The starting design is a 92-residue minibinder that rests two helices and their neighboring loops against a bulb-type lectin domain-containing protein from Fusarium. None of the binders described here has been made or assayed, and all structures and effects on binding are computed predictions.

Target sequence: MGRLDNDNWLYPGDSLTSESGSNEFRMQDDGKIAIYWEGEFVWQNTEDQRDDIKGVHLQDDGNFVLYTHDDEAVWASDTSGQGDEVYLVVQDDGNVVLYKGEDDEAEAVWATSTNQI

Starting binder sequence: HKKKLNNGFGGGFGDFSEEELELMFRNRIKIALRKYPNLTEKELEKFFDDYAEDDYKFDPNYKVDEKLYKEHKKMFMKLVKELIKENKKARQ

Predicted structure:
């Protein structure tokens, strides 16, 4: 399933996979979030590993935030204020996008910009 | 006309070490050539330019560092040339 709905978490070891199965967004055990195309590393949020990460939360304010077990925010999409209609999609083109709104009213509010050809 | 959207963190070429950036570029080029074996240097150059433009498009406060952009493009195009050559050898 390539979608994370609002007010949900990915925990270390979890991933989202695009509908085709080719592209994966991972919340990794090493504390990073990363994107893989056909199993190959193509994006990460940081080069720094951490062993204290609780997970990444798509919050009901629209922000997508990586937290420690002590609830310290250490990375964010900075999309707070976009509201509770924001959801994350891992796309078949390789991009990972936060959308607001559904269907023909959907608007991208953040992206990793990892589109393939 | 064109609107900028919030890019957030980690767009295209973010805060990677030079070694990690090279690996990331290499993987993206390899996958493109695996899917489309006849891609040209010009087509892959356009791919790089589109990536850079998308980073700029999603962050209205983003300021393009022209020196860094040119350095990254030079690295990317060097890898493109190497990988096209390797791909032609592998195809017989």
């Amino acid at each position: 399933m390539g979608r994370l709905d609002n007010d949900n978490w990915l925990y270390p070891g979890d991933s989202l996979t695009s509908e085709s199965g080719s592209n994966e967004f991972r919340m990794q055990d090493d504390g990073k979030i990363a994107i893989y195309w056909e199993g190959e590393f193509v994006w990460q949020n940081t080069e720094d590993q951490r062993d204290d990460i609780k997970g990444v939360h798509l919050q009901d304010d629209g922000n997508f935030v990586l937290y420690t077990h002590d609830d310290e925010a250490v990375w964010a999409s900075d999309t707070s204020g976009q509201g509770d209609e924001v959801y994350l999609v891992v796309q078949d083109d390789g991009n990972v996008v936060l959308y607001k709104g559904e269907d023909d009213e959907a608007e991208a509010v953040w992206a990793t910009s990892t589109n393939q050809i | 006309h064109k609107k900028k959207l919030n890019n957030g963190f980690g767009g295209g070429f973010g805060d990677f070490s030079e070694e990690e950036l090279e690996l990331m570029f290499r993987n993206r080029i390899k996958i493109a050539l695996r899917k489309y074996p006849n891609l040209t240097e010009k087509e892959l150059e356009k791919f790089f330019d589109d990536y850079a433009e998308d980073d700029y498009k999603f962050d209205p406060n983003y300021k393009v560092d022209e020196k860094l952009y040119k350095e990254h493009k030079k690295m990317f195009m060097k890898l493109v040339k190497e990988l096209i050559k390797e791909n032609k050898k592998a195809r017989q």

On the binder's first helix, L23, M24, N27, R28 and I31 cover the target's strand residues W37, E40, F41 and V42, while R34 and K35 form salt bridges with target E38. Binder F16 and E20 meet the target around Q44. The second helix and the loop leading into it follow the target's C-terminal stretch, from A111 to I117. Each variant is built on and compared with the baseline, meaning the best design so far.

M24L/R34M/Y51Q changes both helices, where M24 lies against target V42, R34 pairs with target E38, and Y51 touches target T114 and hydrogen-bonds to the backbone of N115. The combination is predicted to be damaging. The variant cannot be placed reliably on the target. Losing the salt bridge or the tyrosine ring could be responsible, but the effects of the three mutations cannot be separated.

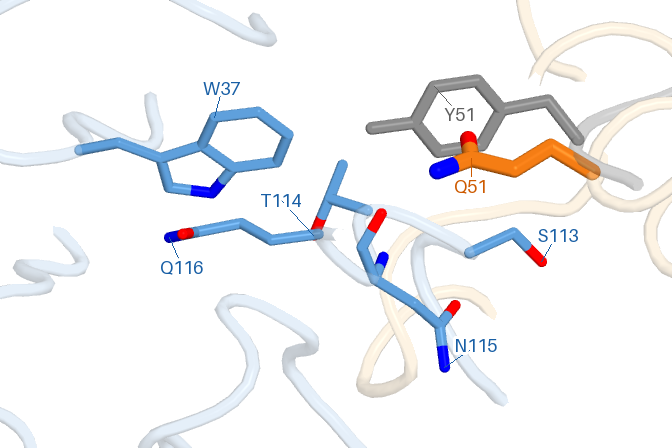
Y51Q, with the variant laid onto the starting pose, showing the old side chain in gray, the new one in orange and target W37 and S113 to Q116 in blue. Only one of the repeated predictions is pictured each time, with dashes for its possible hydrogen bonds; the description keeps to bonds found in a majority of the models.

L5Y alters the binder's N-terminal loop at a leucine that has no stable contact with the target. It is predicted to be tolerated, and the baseline is unchanged. The tyrosine reaches target V74 and W75, and binder F16 and S17 pick up target T46 and E47, while binder L39 leaves target I117. These exchanges bring no clear net benefit.

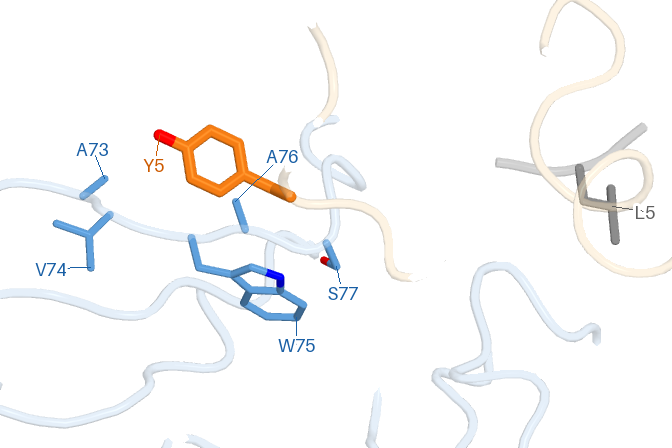
L5Y beside target A73 to S77, with the old binder laid onto the new pose.

In the same loop, N7F/F9N/G10Q replaces N7, which grazes target S113, and two residues without a consistent partner. The predicted effect is neutral, so the set is not kept. In a shifted pose, F7 lies against target A73, W75 and A76, and Q10 meets target W110. Simply covering more of this surface does not appear to be enough.

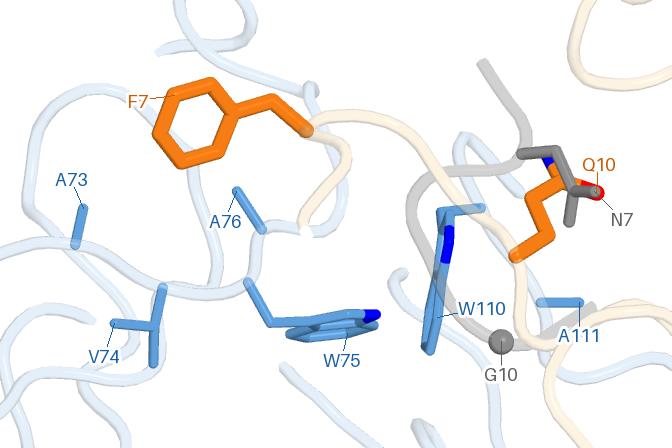
N7F and G10Q near target A73, W75, A76 and W110, with the old binder laid onto the new pose.

R28M removes a first-helix arginine that lies across target W37 and V42 and hydrogen-bonds to the V42 backbone. This mutation is predicted to be damaging, and no dependable binding pose emerges. Methionine is long and flexible but has neither charge nor a side-chain hydrogen-bond donor, which suggests that the site needs arginine's polar end as well as its length.

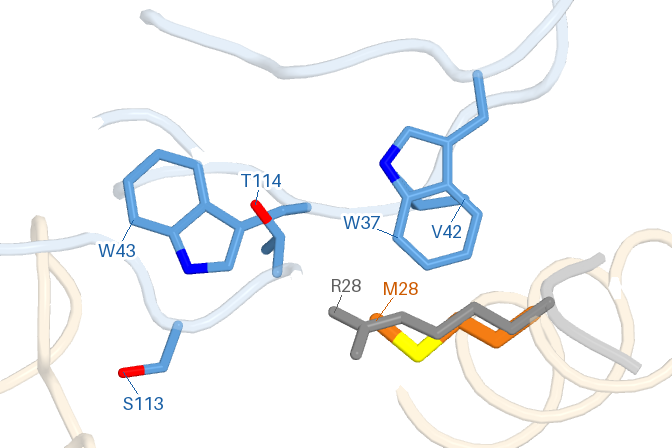
R28M among target W37, V42, W43, S113 and T114.

Between the helices, L39F enlarges a leucine that touches target I117. The prediction is that this is damaging. The modelled complex is too uncertain to assign new contacts, though a rigid ring may fit poorly in the space that leucine fills.

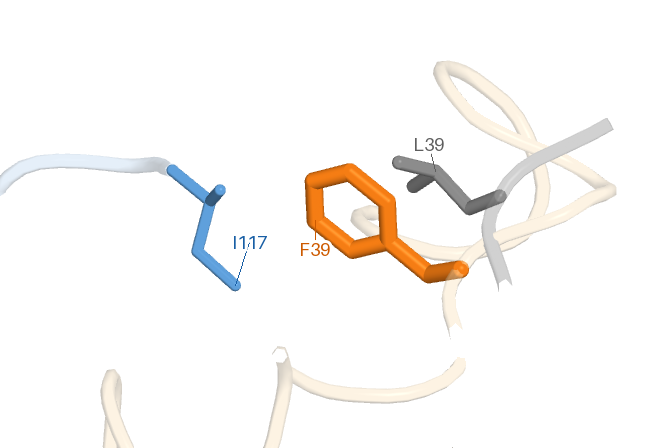
L39F next to target I117.

N6W puts a large aromatic side chain at a loop position with no lasting target contact. It is predicted to be tolerated, without a gain. The tryptophan finds no partner either, which probably explains the indifference.

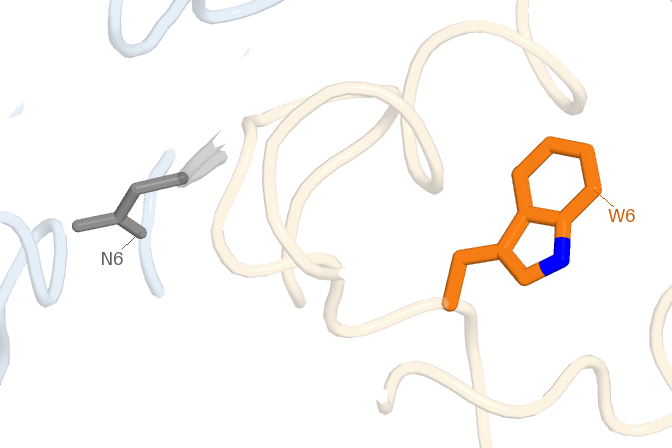
N6W, with the old binder laid onto the new pose and no target residue near enough to draw.

I31F changes a first-helix isoleucine that sits against target W37 and E40. The mutation is predicted to be advantageous, and this variant becomes the baseline. As the pose adjusts, F31 keeps W37 and meets target E38 and Q116 in place of E40. Binder F16 gains target T46 and binder S17 hydrogen-bonds to target E47, while binder K35 loses its bond to Q116. The broader ring probably helps by spanning the gap between the target's tryptophan and its C-terminal loop.

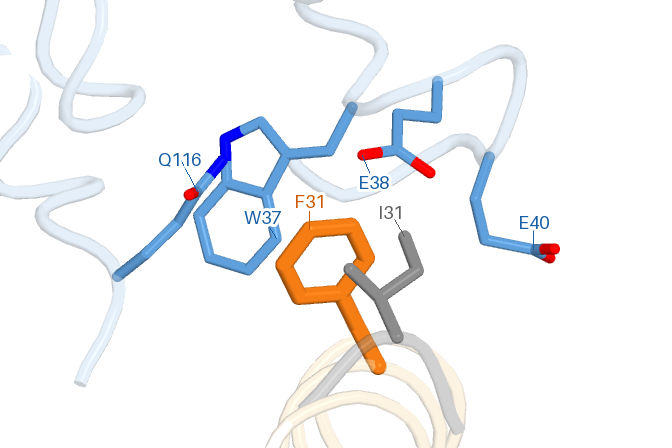
I31F with target W37, E38, E40 and Q116.

F31H exchanges that phenylalanine, in contact with target W37, E38 and Q116, for a smaller and more polar ring. The exchange is predicted to be damaging, so F31 stays. Histidine retains W37 and Q116 but not E38, and binder F47 also parts from Q116. The site seems to prefer a larger nonpolar face.

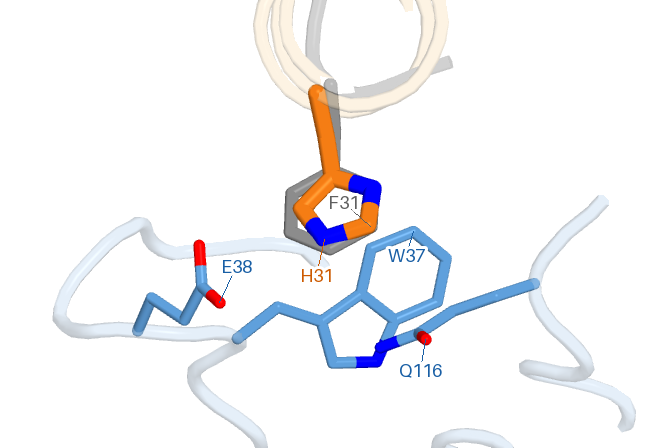
F31H with target W37, E38 and Q116.

N6L/L23E/F31Y combines mutations at the unengaged N6, at L23 on target F41, and at F31 on target W37, E38 and Q116. Together they are predicted to be damaging. L6 remains free, and E23 and Y31 keep their predecessors' partners, but the pose moves and binder L39 loses target I117. A carboxylate against F41, or a hydroxyl at position 31, could be costly to shield from water, although neither is tested alone.

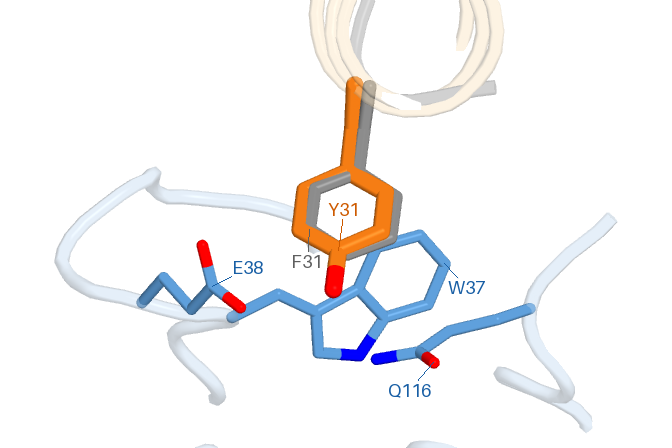
F31Y with target W37, E38 and Q116.

E20Q neutralizes a first-helix glutamate that hydrogen-bonds to target Q44 and lies against the similarly charged target E47. This is predicted to be tolerated, and the baseline keeps E20. Glutamine preserves both contacts in a shifted pose, while binder F47 loses target Q116. Either the repulsion matters little or its relief is offset by the rearrangement.

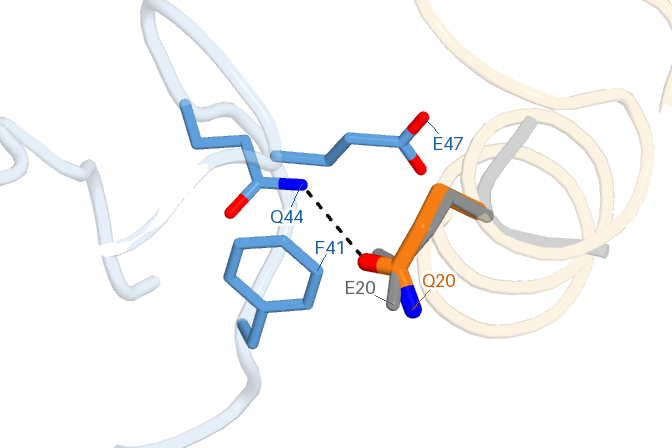
E20Q near target F41, Q44 and E47.

N6K adds a positive charge where the binder's asparagine has no regular partner. The variant is predicted to be neutral. Lysine also fails to settle on the target; elsewhere, binder R28 gains target T114 and binder F47 loses target Q116. As with tryptophan, position 6 appears to contribute little.

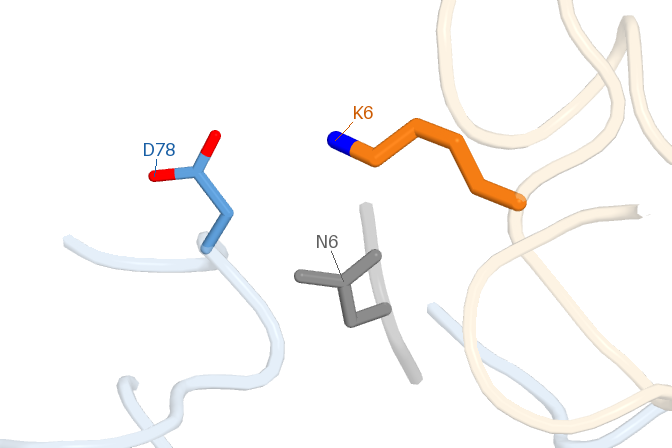
N6K and target D78, with the old binder laid onto the new pose.

F9I replaces a loop phenylalanine that only brushes target T112 and S113. Isoleucine is predicted to be tolerated but is not adopted. Its own contact, with target W43, is just as marginal, so the ring probably has little to do at the interface.

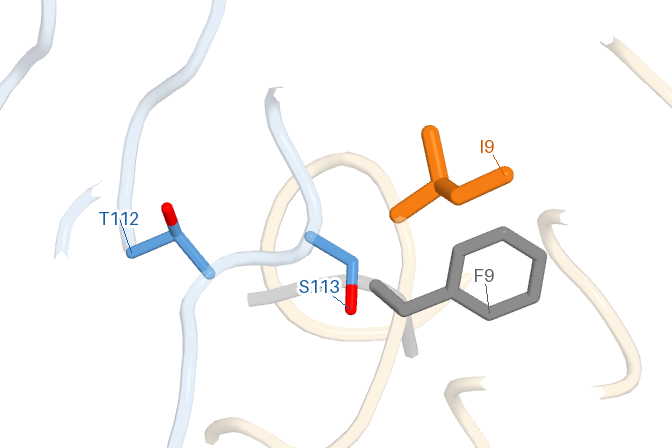
F9I near target T112 and S113.

L5V shortens a leucine that, in the current baseline, rests on target W110. The predicted outcome is neutral. Valine touches target W75 instead, and binder F47 separates from target Q116. One tryptophan surface seems to serve this loop about as well as the other.

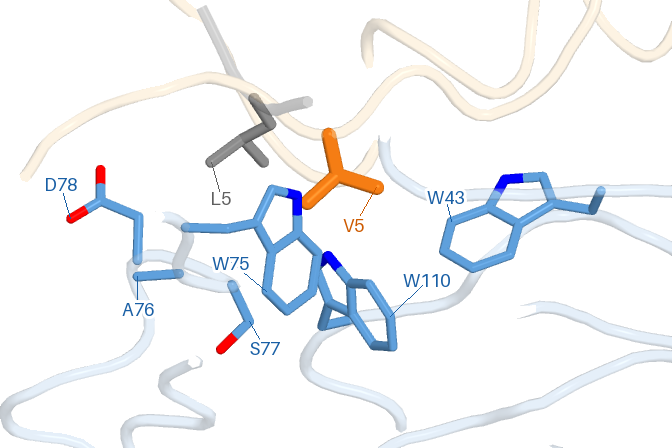
L5V near target W43, W75, D78 and W110.

L5Y returns, now alongside F31 and with the leucine starting on target W110. Once more it is predicted to be tolerated and is left out. Tyrosine finds target V74 and W75 as before, while binder F47 loses target Q116. The ring thus takes the same partners in both backgrounds without an evident benefit.

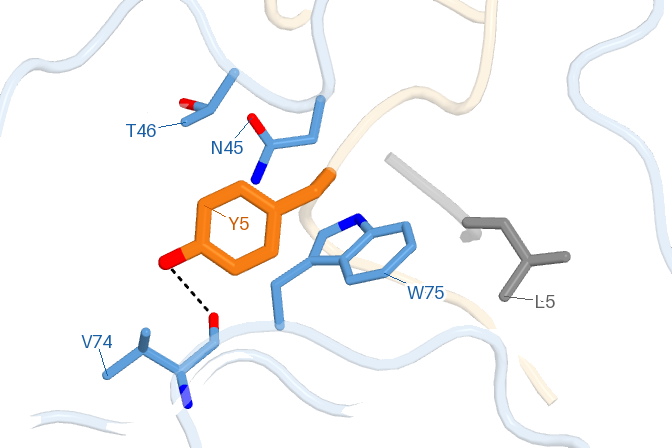
L5Y with target N45, T46, V74 and W75, the old binder laid onto the new pose.

F47Y adds a hydroxyl to a second-helix ring lying against target N115, Q116 and I117. It is predicted to be advantageous and joins I31F in the baseline. Tyrosine stays on Q116 and I117 and hydrogen-bonds to the N115 backbone. Binder R28 moves its backbone hydrogen bond from target V42 to S113 and touches T114, while binder A32 leaves I117. The likely benefit is a directional anchor on the target loop that preserves most of the ring's packing.

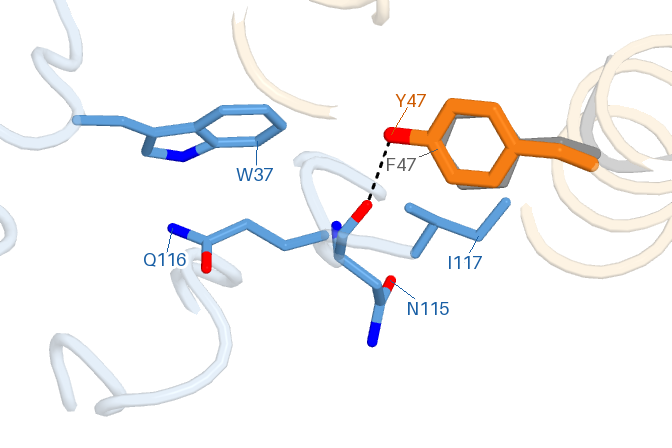
F47Y with target W37, N115, Q116 and I117.

K2M/F16Y/Y51K alters K2, which has no stable partner, F16, which touches target Q44, T46 and E47, and Y51, now against target S113 and N115. The set is predicted to be advantageous, and all three mutations are carried forward. In the new pose, M2 reaches target A73 and A76, Y16 lies on target F41, W43 and Q44, and K51 hydrogen-bonds to N115. The backbone of binder D15 bonds to Q44 and E47, and binder E20 trades its packing against E47 for a salt bridge with target K32. Binder S17 loses a hydrogen bond to E47, and binder M24 leaves W43. Better seating of the loop before the first helix may explain the gain, but no single mutation can be credited.

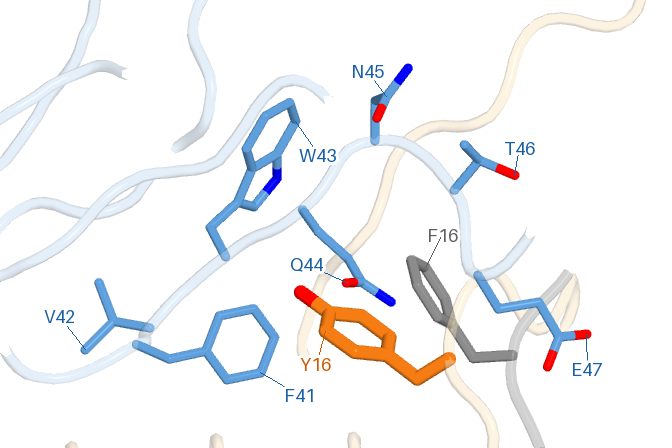
F16Y along target residues F41 to E47.

L5F replaces a leucine that now only skims target T46. The mutation is predicted to be tolerated, leaving the baseline as it is. Phenylalanine settles against target W43, W110 and T112, and binder Y16 gains a hydrogen bond to the backbone of target Q44. The contacts do not explain why no improvement follows.

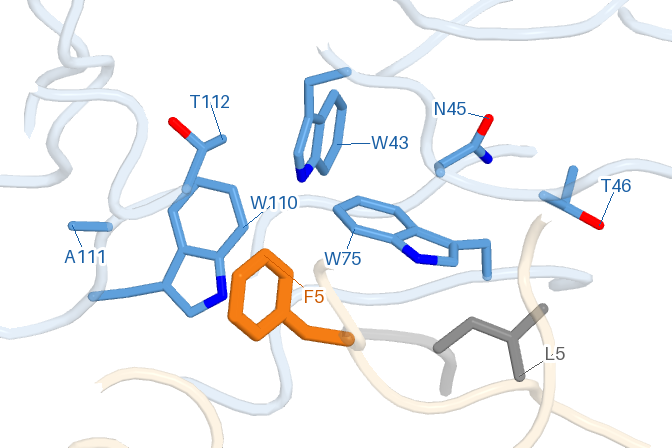
L5F among target W43, T46, W75, W110 and T112.

R28P places proline in the first helix, where the baseline's arginine covers target W37 and V42 and again bonds to the V42 backbone. The result is predicted to be severely damaging. Proline still touches both residues, but the hydrogen bond is gone and the pose shifts. Binder D15 loses its backbone bonds to target Q44 and E47, and binder Y16 leaves target F41; new contacts with target W75 and I117 do not compensate. Like methionine, proline lacks arginine's polar end, and it probably distorts the helix as well.

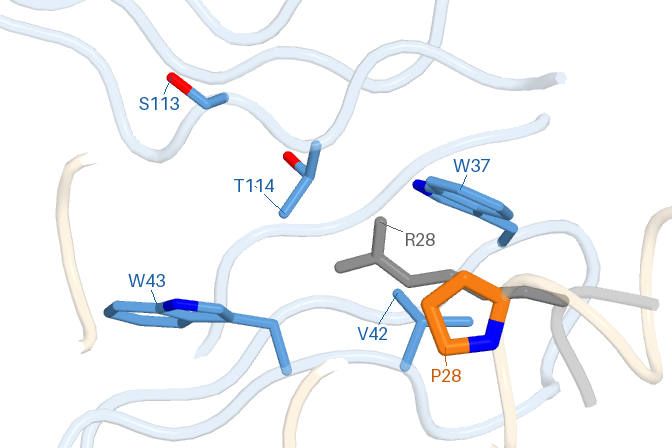
R28P among target W37, V42, W43, S113 and T114.

L5Q substitutes a polar side chain for the leucine in light contact with target T46. It is predicted to be neutral and is not retained. Glutamine holds no consistent contact, which supports the view that little depends on position 5.

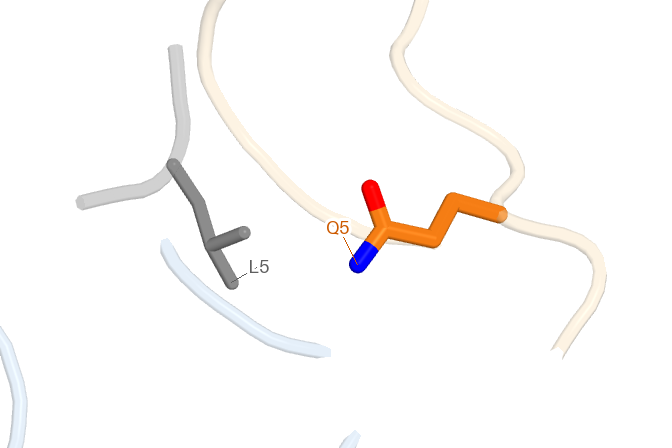
L5Q, with the old binder laid onto the new pose and no target residue within drawing range.

The best design overall carries K2M/F16Y/I31F/F47Y/Y51K. It is predicted to be far better than the start, with a confidently modelled interface.

Final binder sequence: HMKKLNNGFGGGFGDYSEEELELMFRNRIKFALRKYPNLTEKELEKYFDDKAEDDYKFDPNYKVDEKLYKEHKKMFMKLVKELIKENKKARQ

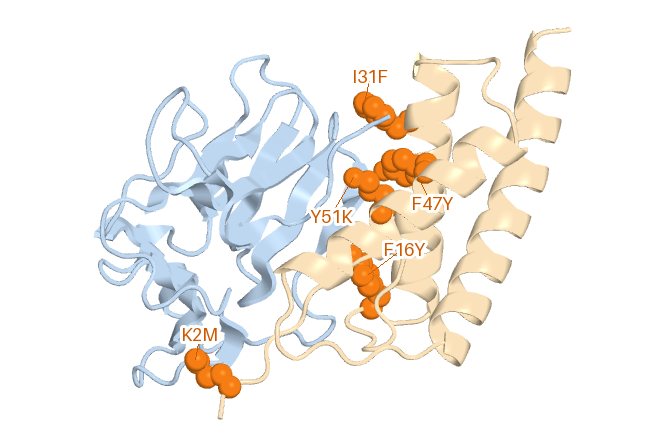
The whole final complex, with the target in pale blue, the binder in pale orange and the side chains that differ from the start as orange spheres.

Against this target, the predictions favor a binder that holds both the strand surface from W37 to Q44 and the C-terminal loop ending at I117. The clearest preferences are phenylalanine at binder position 31, between target W37 and Q116, and tyrosine at 47, against target I117. The tyrosine can also bond to the target's N115 backbone, although that bond is absent from the final model. Arginine is preferred at 28, over target W37 and V42, and leucine at 39, beside I117. Binder M2, Y16 and K51 are supported only as a group. The best design also keeps nonpolar L23 and M24 on target F41 and a positive R34 opposite target E38, none of which is examined alone, while position 20 accepts glutamate or glutamine next to target Q44.

The predictions argue against methionine and especially proline at binder position 28, histidine at 31, phenylalanine at 39, and the combinations M24L/R34M/Y51Q and N6L/L23E/F31Y. They give little reason to pursue extra contacts from binder positions 5 to 10, where even well-placed aromatic rings leave expected binding about the same.